Biochemist: The target is NrdI, a class Ib ribonucleotide reductase assembly flavoprotein from Leptotrichiaceae: MKSKIRIYYDSLTGNVERFIRKLKGKDELEFVKISSKTVLEKEGHLVTFTTGFGNIPKTTLEFLKNNDNYLKIKTVCSSGNMNWGSNFAKAGSLIQNQFNIKYIYRFELSGTLNDVEEYLNRIKIFESEGVKIDEVDLFK

The starting design is a 72-residue minibinder: MSEDEEIKELLKKLIEGLLTIAVKNRKNENIVEGASIAIDAIQNYAVSRFGRKWVKEQHKYFSNLIEELMKQ

The two are predicted to dock like this:
């Protein structure tokens, strides 16, 4: 019996929630919405969003620091909004730099079905090959 | 002007105003966050009504606007 791939997520405006909803039913995945007080016992992948001029959401940042949760996060994916220009989806880059977590994908708003398929493919490759995902284009 | 064109212009003006508010208040994280949430909601509506292609076509205008506002 295979263990499920754990997906942790943070959502404020519903964009990430809607992206997660599109992932449900596609594979052996399980989902946990995080809070600032969540304490992880299982490794997994994080989907979060970007605020304003490219900031990590406060809840996501507190979560990553809480009980060193960041040590159990394998990859991060971030939503963004292209209207912010160069700050689009910058939370993923900040998380990668600050916590040494691989920034594996980004999408705009709630994402397309192609974004969902691409994200799923990248986390499956990561689970089978680990850090070799470095050569995969972050952007589509 | 058609109804669609009127709504498109209204949506652009709303986003422009919210970006302006965010830039002028960029040290106040609550104001910036509120503007960000509102822009996301407006753009989700715009995608629903006019499609992702039209929304993407507006991105250069808004990113140039941010650059100009930051110079002030």
């Amino acid at each position: 019996m295979k263990s499920k791939i754990r997906i942790y997520y943070d959502s404020l405006t519903g964009n990430v929630e809607r992206f997660i909803r599109k992932l449900k039913g596609k594979d052996e995945l399980e989902f946990v919405k995080i809070s600032s007080k969540t304490v992880l016992e299982k490794e997994g992948h994080l989907v979060t969003f970007t605020t304003g001029f490219g900031n990590i959401p406060k809840t996501t940042l507190e979560f990553l620091k809480n009980n060193d949760n960041y040590l159990k996060i394998k990859t991060v994916c971030s939503s963004g909004n292209m209207n912010w220009g160069s700050n689009f989806a910058k939370a993923g880059s900040l998380i990668q730099n600050q916590f040494n977590i691989k920034y594996i994908y980004r999408f705009e708003l709630s994402g397309t079905l192609n974004d969902v398929e691409e994200y799923l493919n990248r986390i499956k490759i990561f689970e089978s090959e680990g850090v070799k995902i470095d050569e995969v284009d972050l952007f589509k | 002007m058609s109804e669609d064109e009127e709504i498109k212009e209204l949506l652009k003006k709303l986003i422009e105003g919210l970006l302006t508010i965010a830039v002028k208040n960029r040290k106040n994280e609550n104001i910036v966050e509120g503007a960000s949430i509102a822009i996301d909601a407006i753009q989700n509506y715009a995608v629903s009504r006019f499609g992702r292609k039209w929304v993407k076509e507006q991105h250069k205008y808004f990113s140039n606007l941010i650059e100009e506002l930051m110079k002030q």

What does the site look like?

Structural biologist: Structures and outcomes alike are computed, not measured: each effect reflects how a structure prediction model rates the interface. The binder's first helix lies against target Phe53 and Trp84. Its second runs past target Leu12 and Thr13 and hydrogen-bonds to Asn15, Gly52, Asn81 and Asn83. Its third reaches target Met82, Glu108 and Thr112.

Biochemist: What does the binder change Lys56→Tyr do, in the third helix?

Structural biologist: It scores level with the start, which remains the running best. Lysine only grazes target Glu108; tyrosine rests against it but offers no complementary charge.

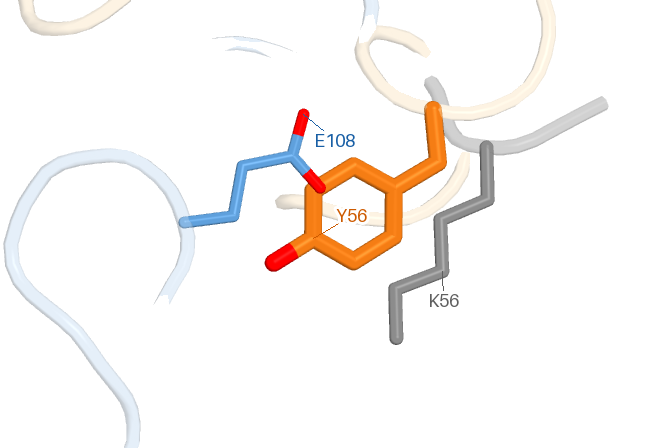
Lys56→Tyr beside target Glu108, with the old side chain gray, the new one orange and target residues blue. These views use one predicted model apiece and draw its polar contacts as dashes; some don't hold up in repeat predictions, and the text doesn't count them.

Biochemist: And Gln43→Ser, in the second helix?

Structural biologist: It is predicted to strengthen binding greatly and becomes the running best. Serine keeps glutamine's hydrogen bonds to target Asn81 and Asn83 and adds contact with Leu109, while binder Asp40 gains a bond to target Thr13. The shorter polar side chain may let the helix settle closer.

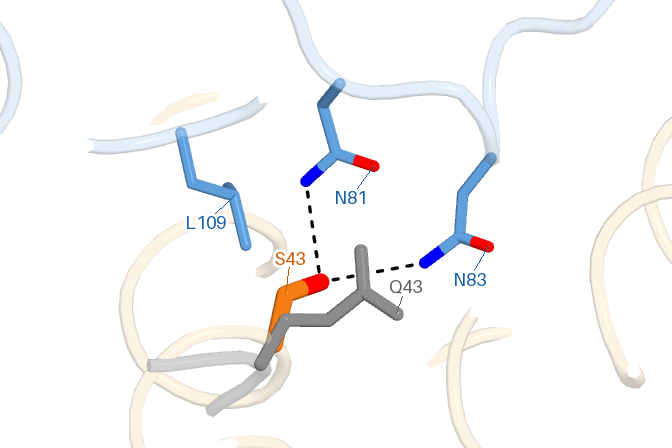
Gln43→Ser with target Asn81, Asn83 and Leu109.

Biochemist: What about Ala22→Gln in the first helix, with Glu33→Phe in the second?

Structural biologist: The pair scores far below the running best. Alanine sits against target Phe53 and Trp84, and glutamate skims Leu12. The variant cannot be placed reliably, so its contacts offer no explanation.

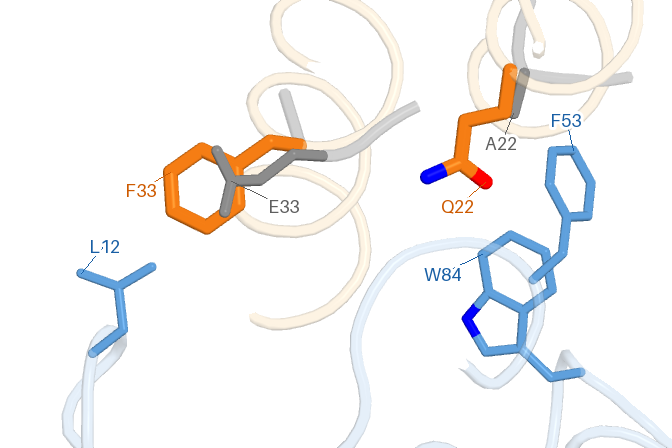
Ala22→Gln and Glu33→Phe with target Leu12, Phe53 and Trp84.

Biochemist: Ser36→Arg in the second helix, with Arg52→Phe in the third?

Structural biologist: They are predicted to weaken binding. Arg36 keeps serine's bond to the target Gly52 backbone and adds one to Thr50. Phe52 lies against target Leu109, Gly111 and Thr112 but gives up arginine's backbone bonds to Glu108 and Gly111. Binder Asp40 also loses its bond to target Asn15. The polar losses may outweigh the gains.

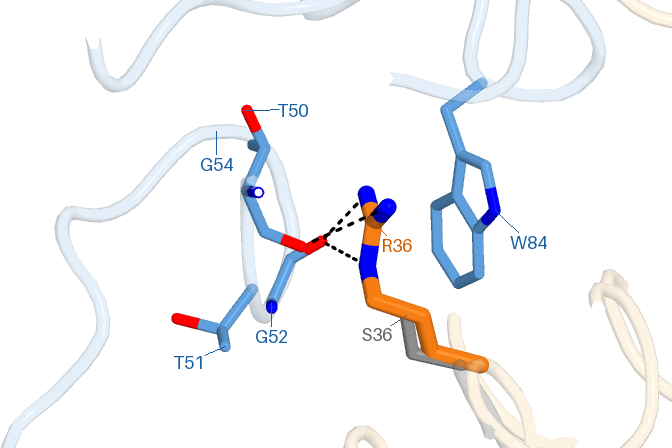
Ser36→Arg with target Thr50, Thr51, Gly52 and Trp84.

Biochemist: Lys56→Arg and Phe62→Gly, both in the third helix?

Structural biologist: Together they score above the running best and replace it. Arginine forms a salt bridge with target Glu108, which lysine hardly reaches, while glycine gives up most of phenylalanine's contact with Asn83. Charge pairing or relief of crowding could be responsible.

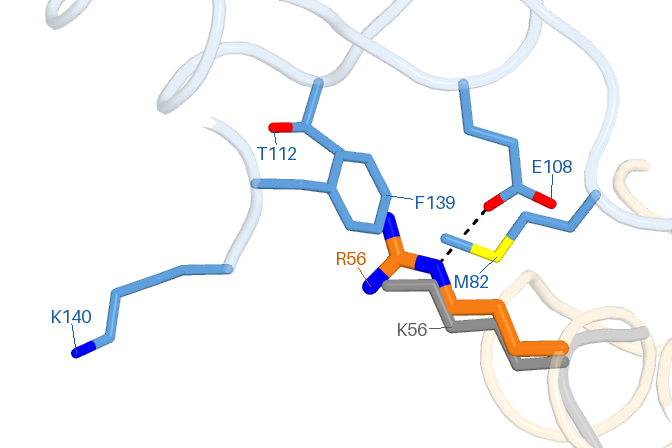
Lys56→Arg with target Met82, Glu108 and Phe139.

Biochemist: Ala22→Pro, with Arg26→Lys in the loop after the first helix?

Structural biologist: This trial is predicted to diminish binding. Both positions still touch target Phe53, and proline still meets Trp84, so the contacts do not explain it. Proline might strain the helix, since it lacks a backbone amide hydrogen.

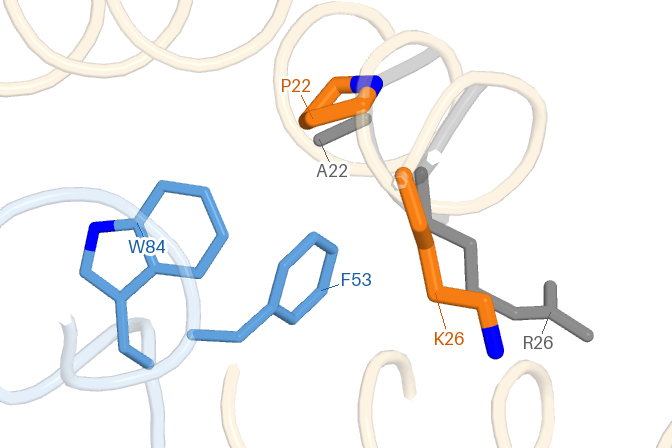
Ala22→Pro and Arg26→Lys with target Phe53 and Trp84.

Biochemist: What happens with Ser36→Met?

Structural biologist: Predicted binding is essentially unchanged, and serine stays. Methionine trades the bond to target Gly52 for packing against Leu12, Phe49, Thr51, Gly52 and Trp84, while binder Met70 loses touch with target Phe53. Gains and losses seem to cancel.

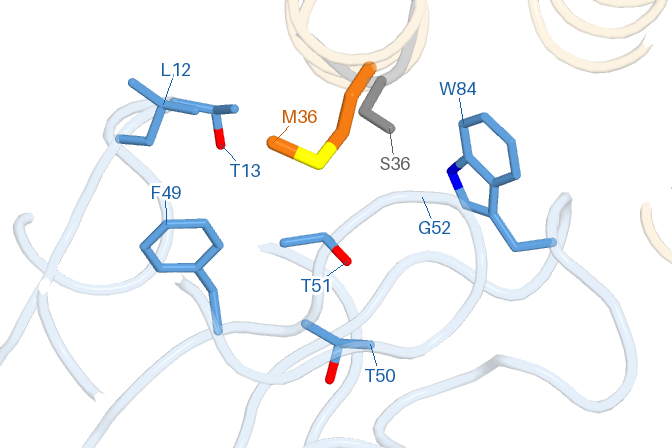
Ser36→Met with target Leu12, Phe49, Thr51, Gly52 and Trp84.

Biochemist: Ala22→Leu, with Ile37→Phe in the second helix?

Structural biologist: They are predicted to weaken binding sharply. Leucine keeps alanine's aromatic partners, but phenylalanine holds only target Thr13, losing Leu12. Despite gains along the third helix, binder Ile15, Val32 and Ser36 lose contacts with target Asn83, Phe53 and Gly52, respectively. Extra bulk at either position may shift the binder.

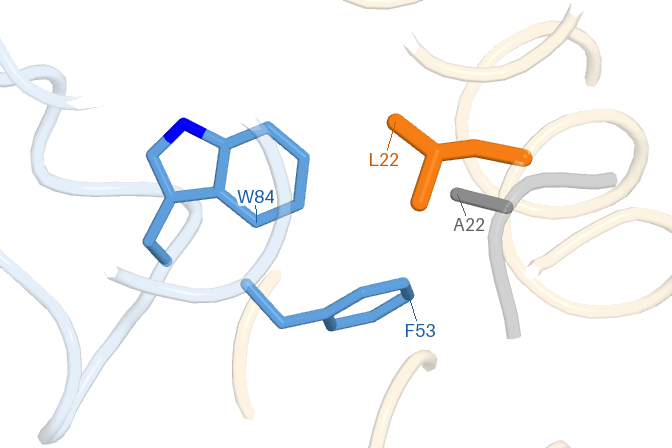
Ala22→Leu with target Phe53 and Trp84.

Biochemist: Ile15→Tyr, in the first helix?

Structural biologist: It scores below the running best. Both side chains rest on target Asn83, so the contacts leave the drop unexplained.

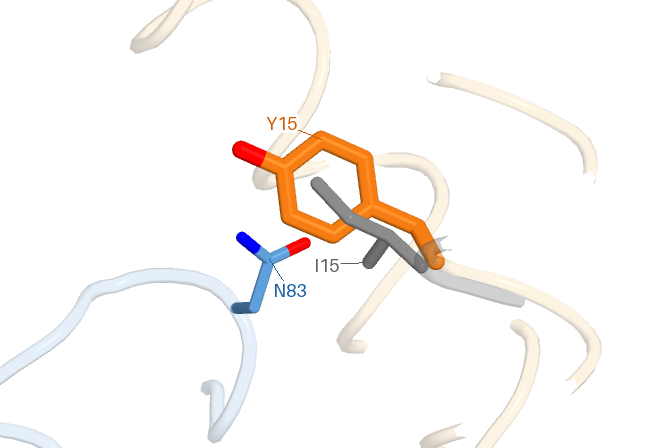
Ile15→Tyr with target Asn83.

Biochemist: Ala35→Ser, in the second helix?

Structural biologist: It scores about the same and is not kept. Alanine has no lasting target contact and serine merely brushes Trp84, suggesting a peripheral position.

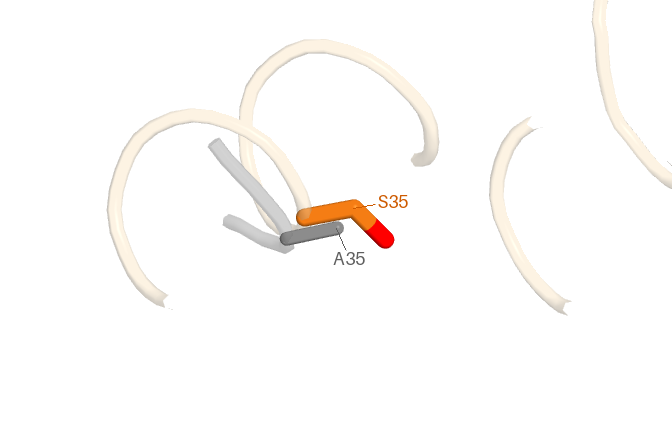
Ala35→Ser, with no target residue near enough to draw.

Biochemist: And Ile39→Asn, one turn along?

Structural biologist: That is predicted to diminish binding. Isoleucine packs against target Trp84, whereas asparagine leaves it to hydrogen-bond with Asn83. The new bond apparently cannot replace hydrophobic cover for the indole ring.

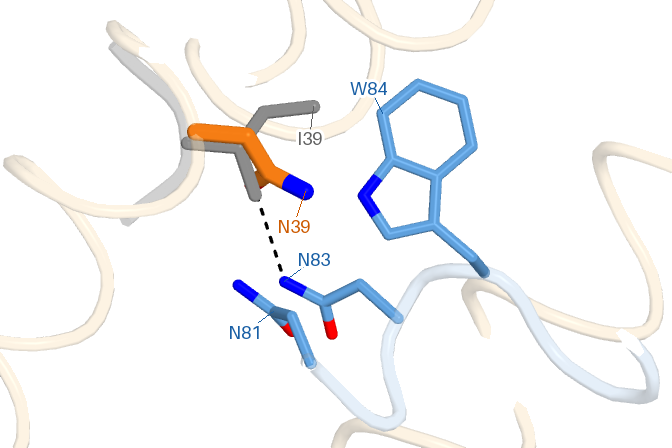
Ile39→Asn with target Asn81, Asn83 and Trp84.

Biochemist: His59→Ser, in the third helix?

Structural biologist: It is predicted to boost binding and is carried forward. Histidine touches target Met82; serine touches both Met82 and Asn83. Binder Arg56 now reaches target Met82 too, and binder Ser63 forms a backbone-to-backbone hydrogen bond with target Asn83. A smaller side chain probably lets the main chains approach.

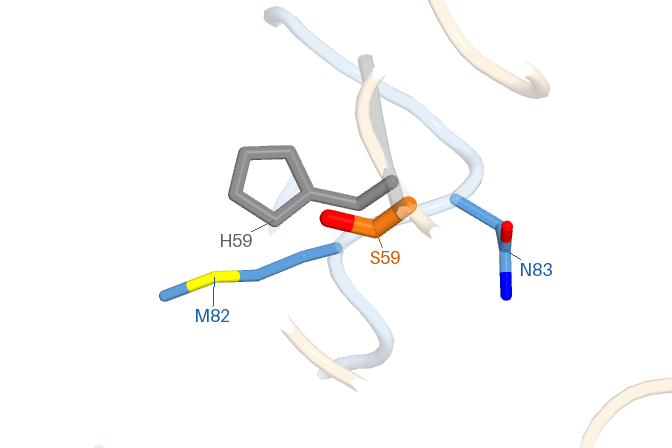
His59→Ser with target Met82 and Asn83.

Biochemist: Ser36→Tyr, with Ile66→Leu in the third helix?

Structural biologist: The pair scores above the running best and takes its place. Tyrosine spreads across target Thr13, Phe49, Thr50, Thr51 and Trp84, bonding to the backbone of Thr50 instead of Gly52. Leucine keeps isoleucine's contact with target Trp84 and adds Phe53. Both extend the packing, so neither can take sole credit.

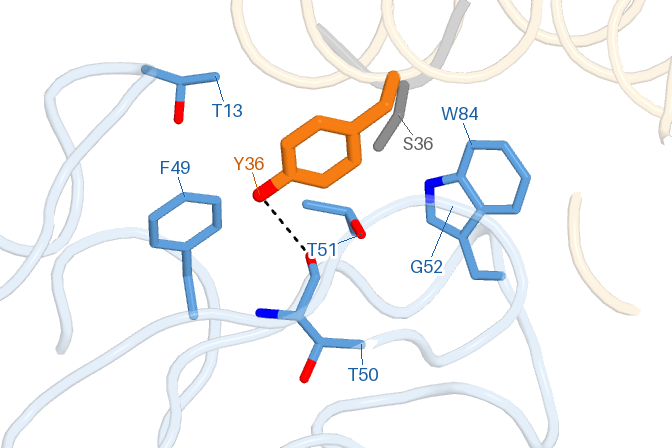
Ser36→Tyr with target Thr13, Phe49, Thr50, Thr51 and Trp84.

Biochemist: Leu19→His in the first helix, with Ser43→Leu?

Structural biologist: Predicted binding weakens greatly. Histidine adds a bond to the target Asn83 backbone but puts a polar ring against Trp84, where leucine was. Leu43 still touches target Leu109 but cannot make serine's bond to Asn81, and binder Tyr36 slips off target Thr13 and Phe49. Either change could be a poor chemical match.

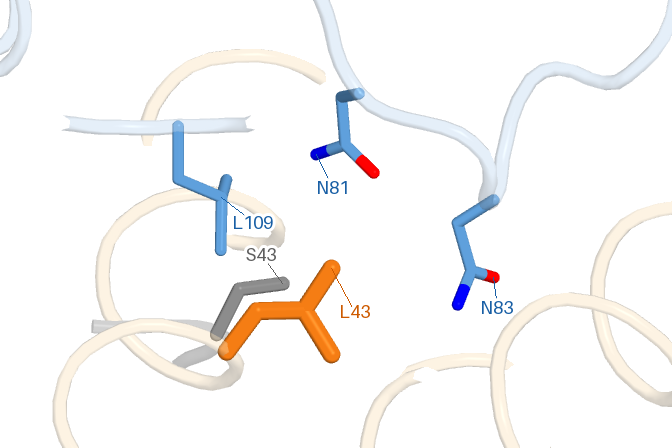
Ser43→Leu with target Asn81, Asn83 and Leu109.

Biochemist: What about Leu66→Arg?

Structural biologist: It scores far below the running best. Arginine retains contact with target Phe53 and Trp84 and adds bonds to Ser86 and the Trp84 backbone, while binder Ile15 loses target Asn83. Partly burying a charge in this hydrophobic patch probably costs more than those bonds return.

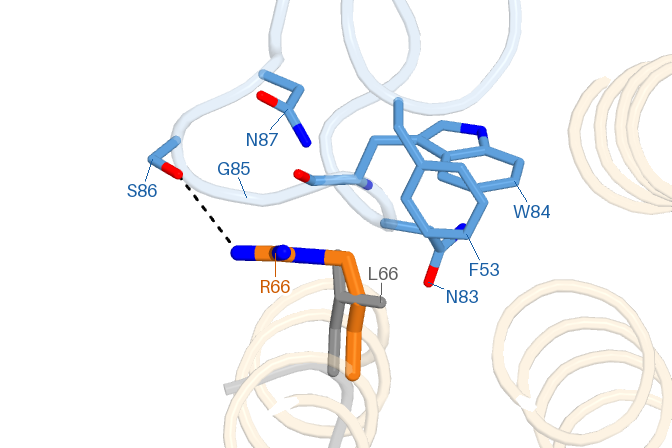
Leu66→Arg with target Phe53, Trp84 and Ser86.

Biochemist: Glu33→Ala with Arg52→Lys?

Structural biologist: Predicted binding holds steady, and neither is kept. Alanine loses glutamate's contact with target Leu12. Lysine stays on target Thr112 and drops arginine's bonds to Ser110 and Gly111, but also escapes a close approach to the like-charged Lys22, which may compensate.

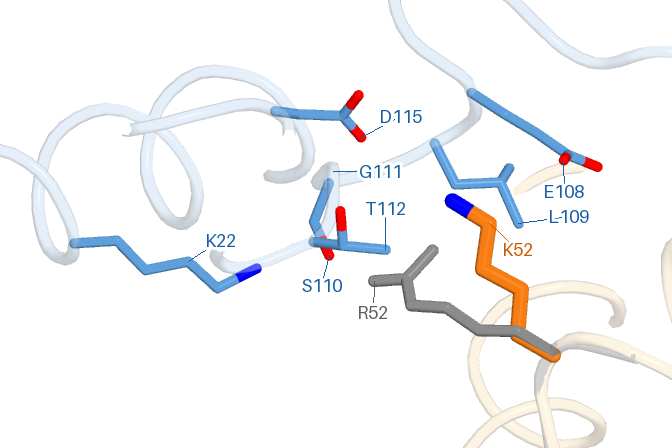
Arg52→Lys with target Lys22, Ser110, Gly111 and Thr112.

Biochemist: Ile39→Leu with Ser59→His?

Structural biologist: They are predicted to weaken binding. Leucine still covers target Trp84, and histidine adds a bond to Glu108. However, binder Arg56 loses target Met82, and binder Ile15 and Ser63 lose target Asn83. That undoes the contacts gained with Ser59, pointing to histidine, though leucine may contribute.

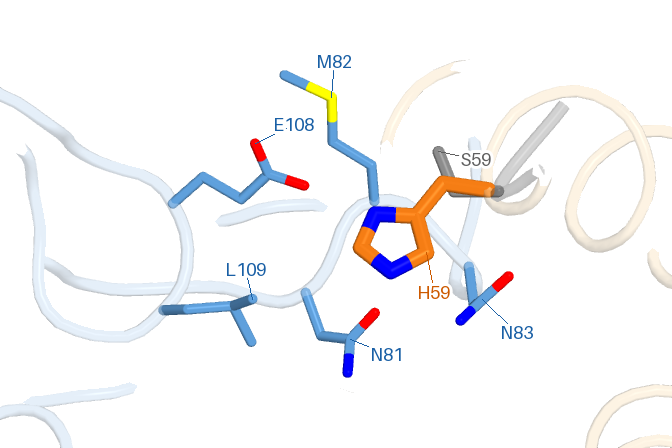
Ser59→His with target Met82, Asn83 and Glu108.

Biochemist: And Tyr36→His?

Structural biologist: It scores on a par with the running best, which keeps tyrosine. Histidine touches only target Thr13 and Thr51, losing Phe49, Thr50 and Trp84. Tyrosine's wider contacts therefore seem dispensable, hinting that Leu66 mattered in their joint gain.

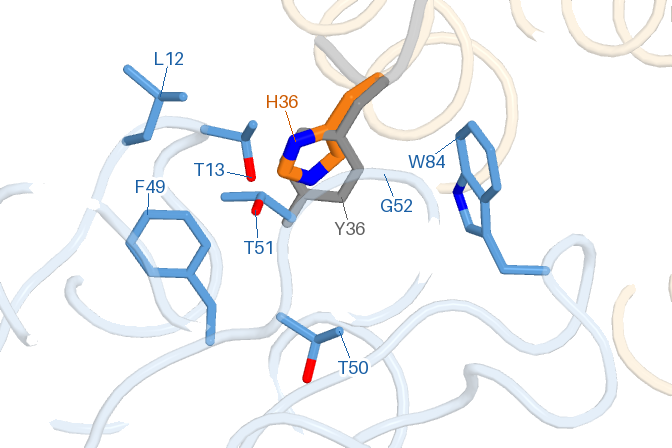
Tyr36→His with target Thr13, Phe49, Thr50, Thr51 and Trp84.

Biochemist: Ser59→Met with Gly62→Tyr?

Structural biologist: They are predicted to diminish binding severely. Methionine keeps serine's contacts with target Met82 and Asn83, and tyrosine presses on Asn83, which glycine hardly meets. Binder Ser43 gains a bond to that asparagine, but binder Ser63 loses its backbone bond there. Added bulk plausibly holds the third helix away.

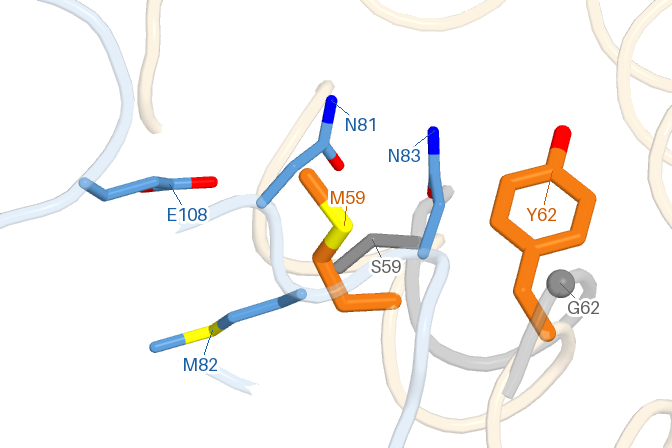
Ser59→Met and Gly62→Tyr with target Met82 and Asn83.

Biochemist: Which design comes out best overall?

Structural biologist: The one carrying Ser36→Tyr, Gln43→Ser, Lys56→Arg, His59→Ser, Phe62→Gly and Ile66→Leu. It scores far above the start, with a confidently predicted interface: MSEDEEIKELLKKLIEGLLTIAVKNRKNENIVEGAYIAIDAISNYAVSRFGRKWVREQSKYGSNLLEELMKQ

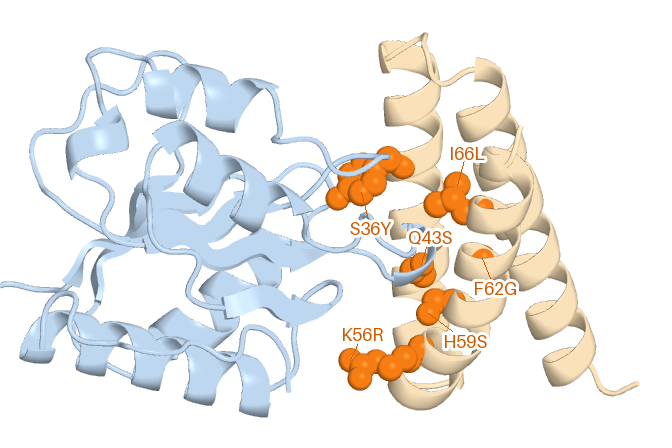
The final complex, with the target pale blue, the binder pale orange and side chains that differ from the start as orange spheres.

Biochemist: So what does this target want from a binder?

Structural biologist: The predictions favor hydrophobic cover for target Phe53 and Trp84, supplied by binder Leu19, Ala22, Val23, Val32, Ile39 and Leu66. Along target Asn81 to Asn83, they favor small side chains: serine at binder positions 43 and 59, and perhaps glycine at 62. Binder Asp40 hydrogen-bonds to target Thr13, Asn15 and Asn81, and binder Arg56 pairs with target Glu108, though neither is tested alone. Binder position 36 tolerates varied side chains.

They disfavor charge at binder position 66, asparagine at 39, tyrosine at 15 and bulk at 59. Every replacement of binder Ala22 also scores lower, although always alongside another change. Extra hydrogen bonds do not appear to pay when they compromise the hydrophobic patch or the close backbone fit.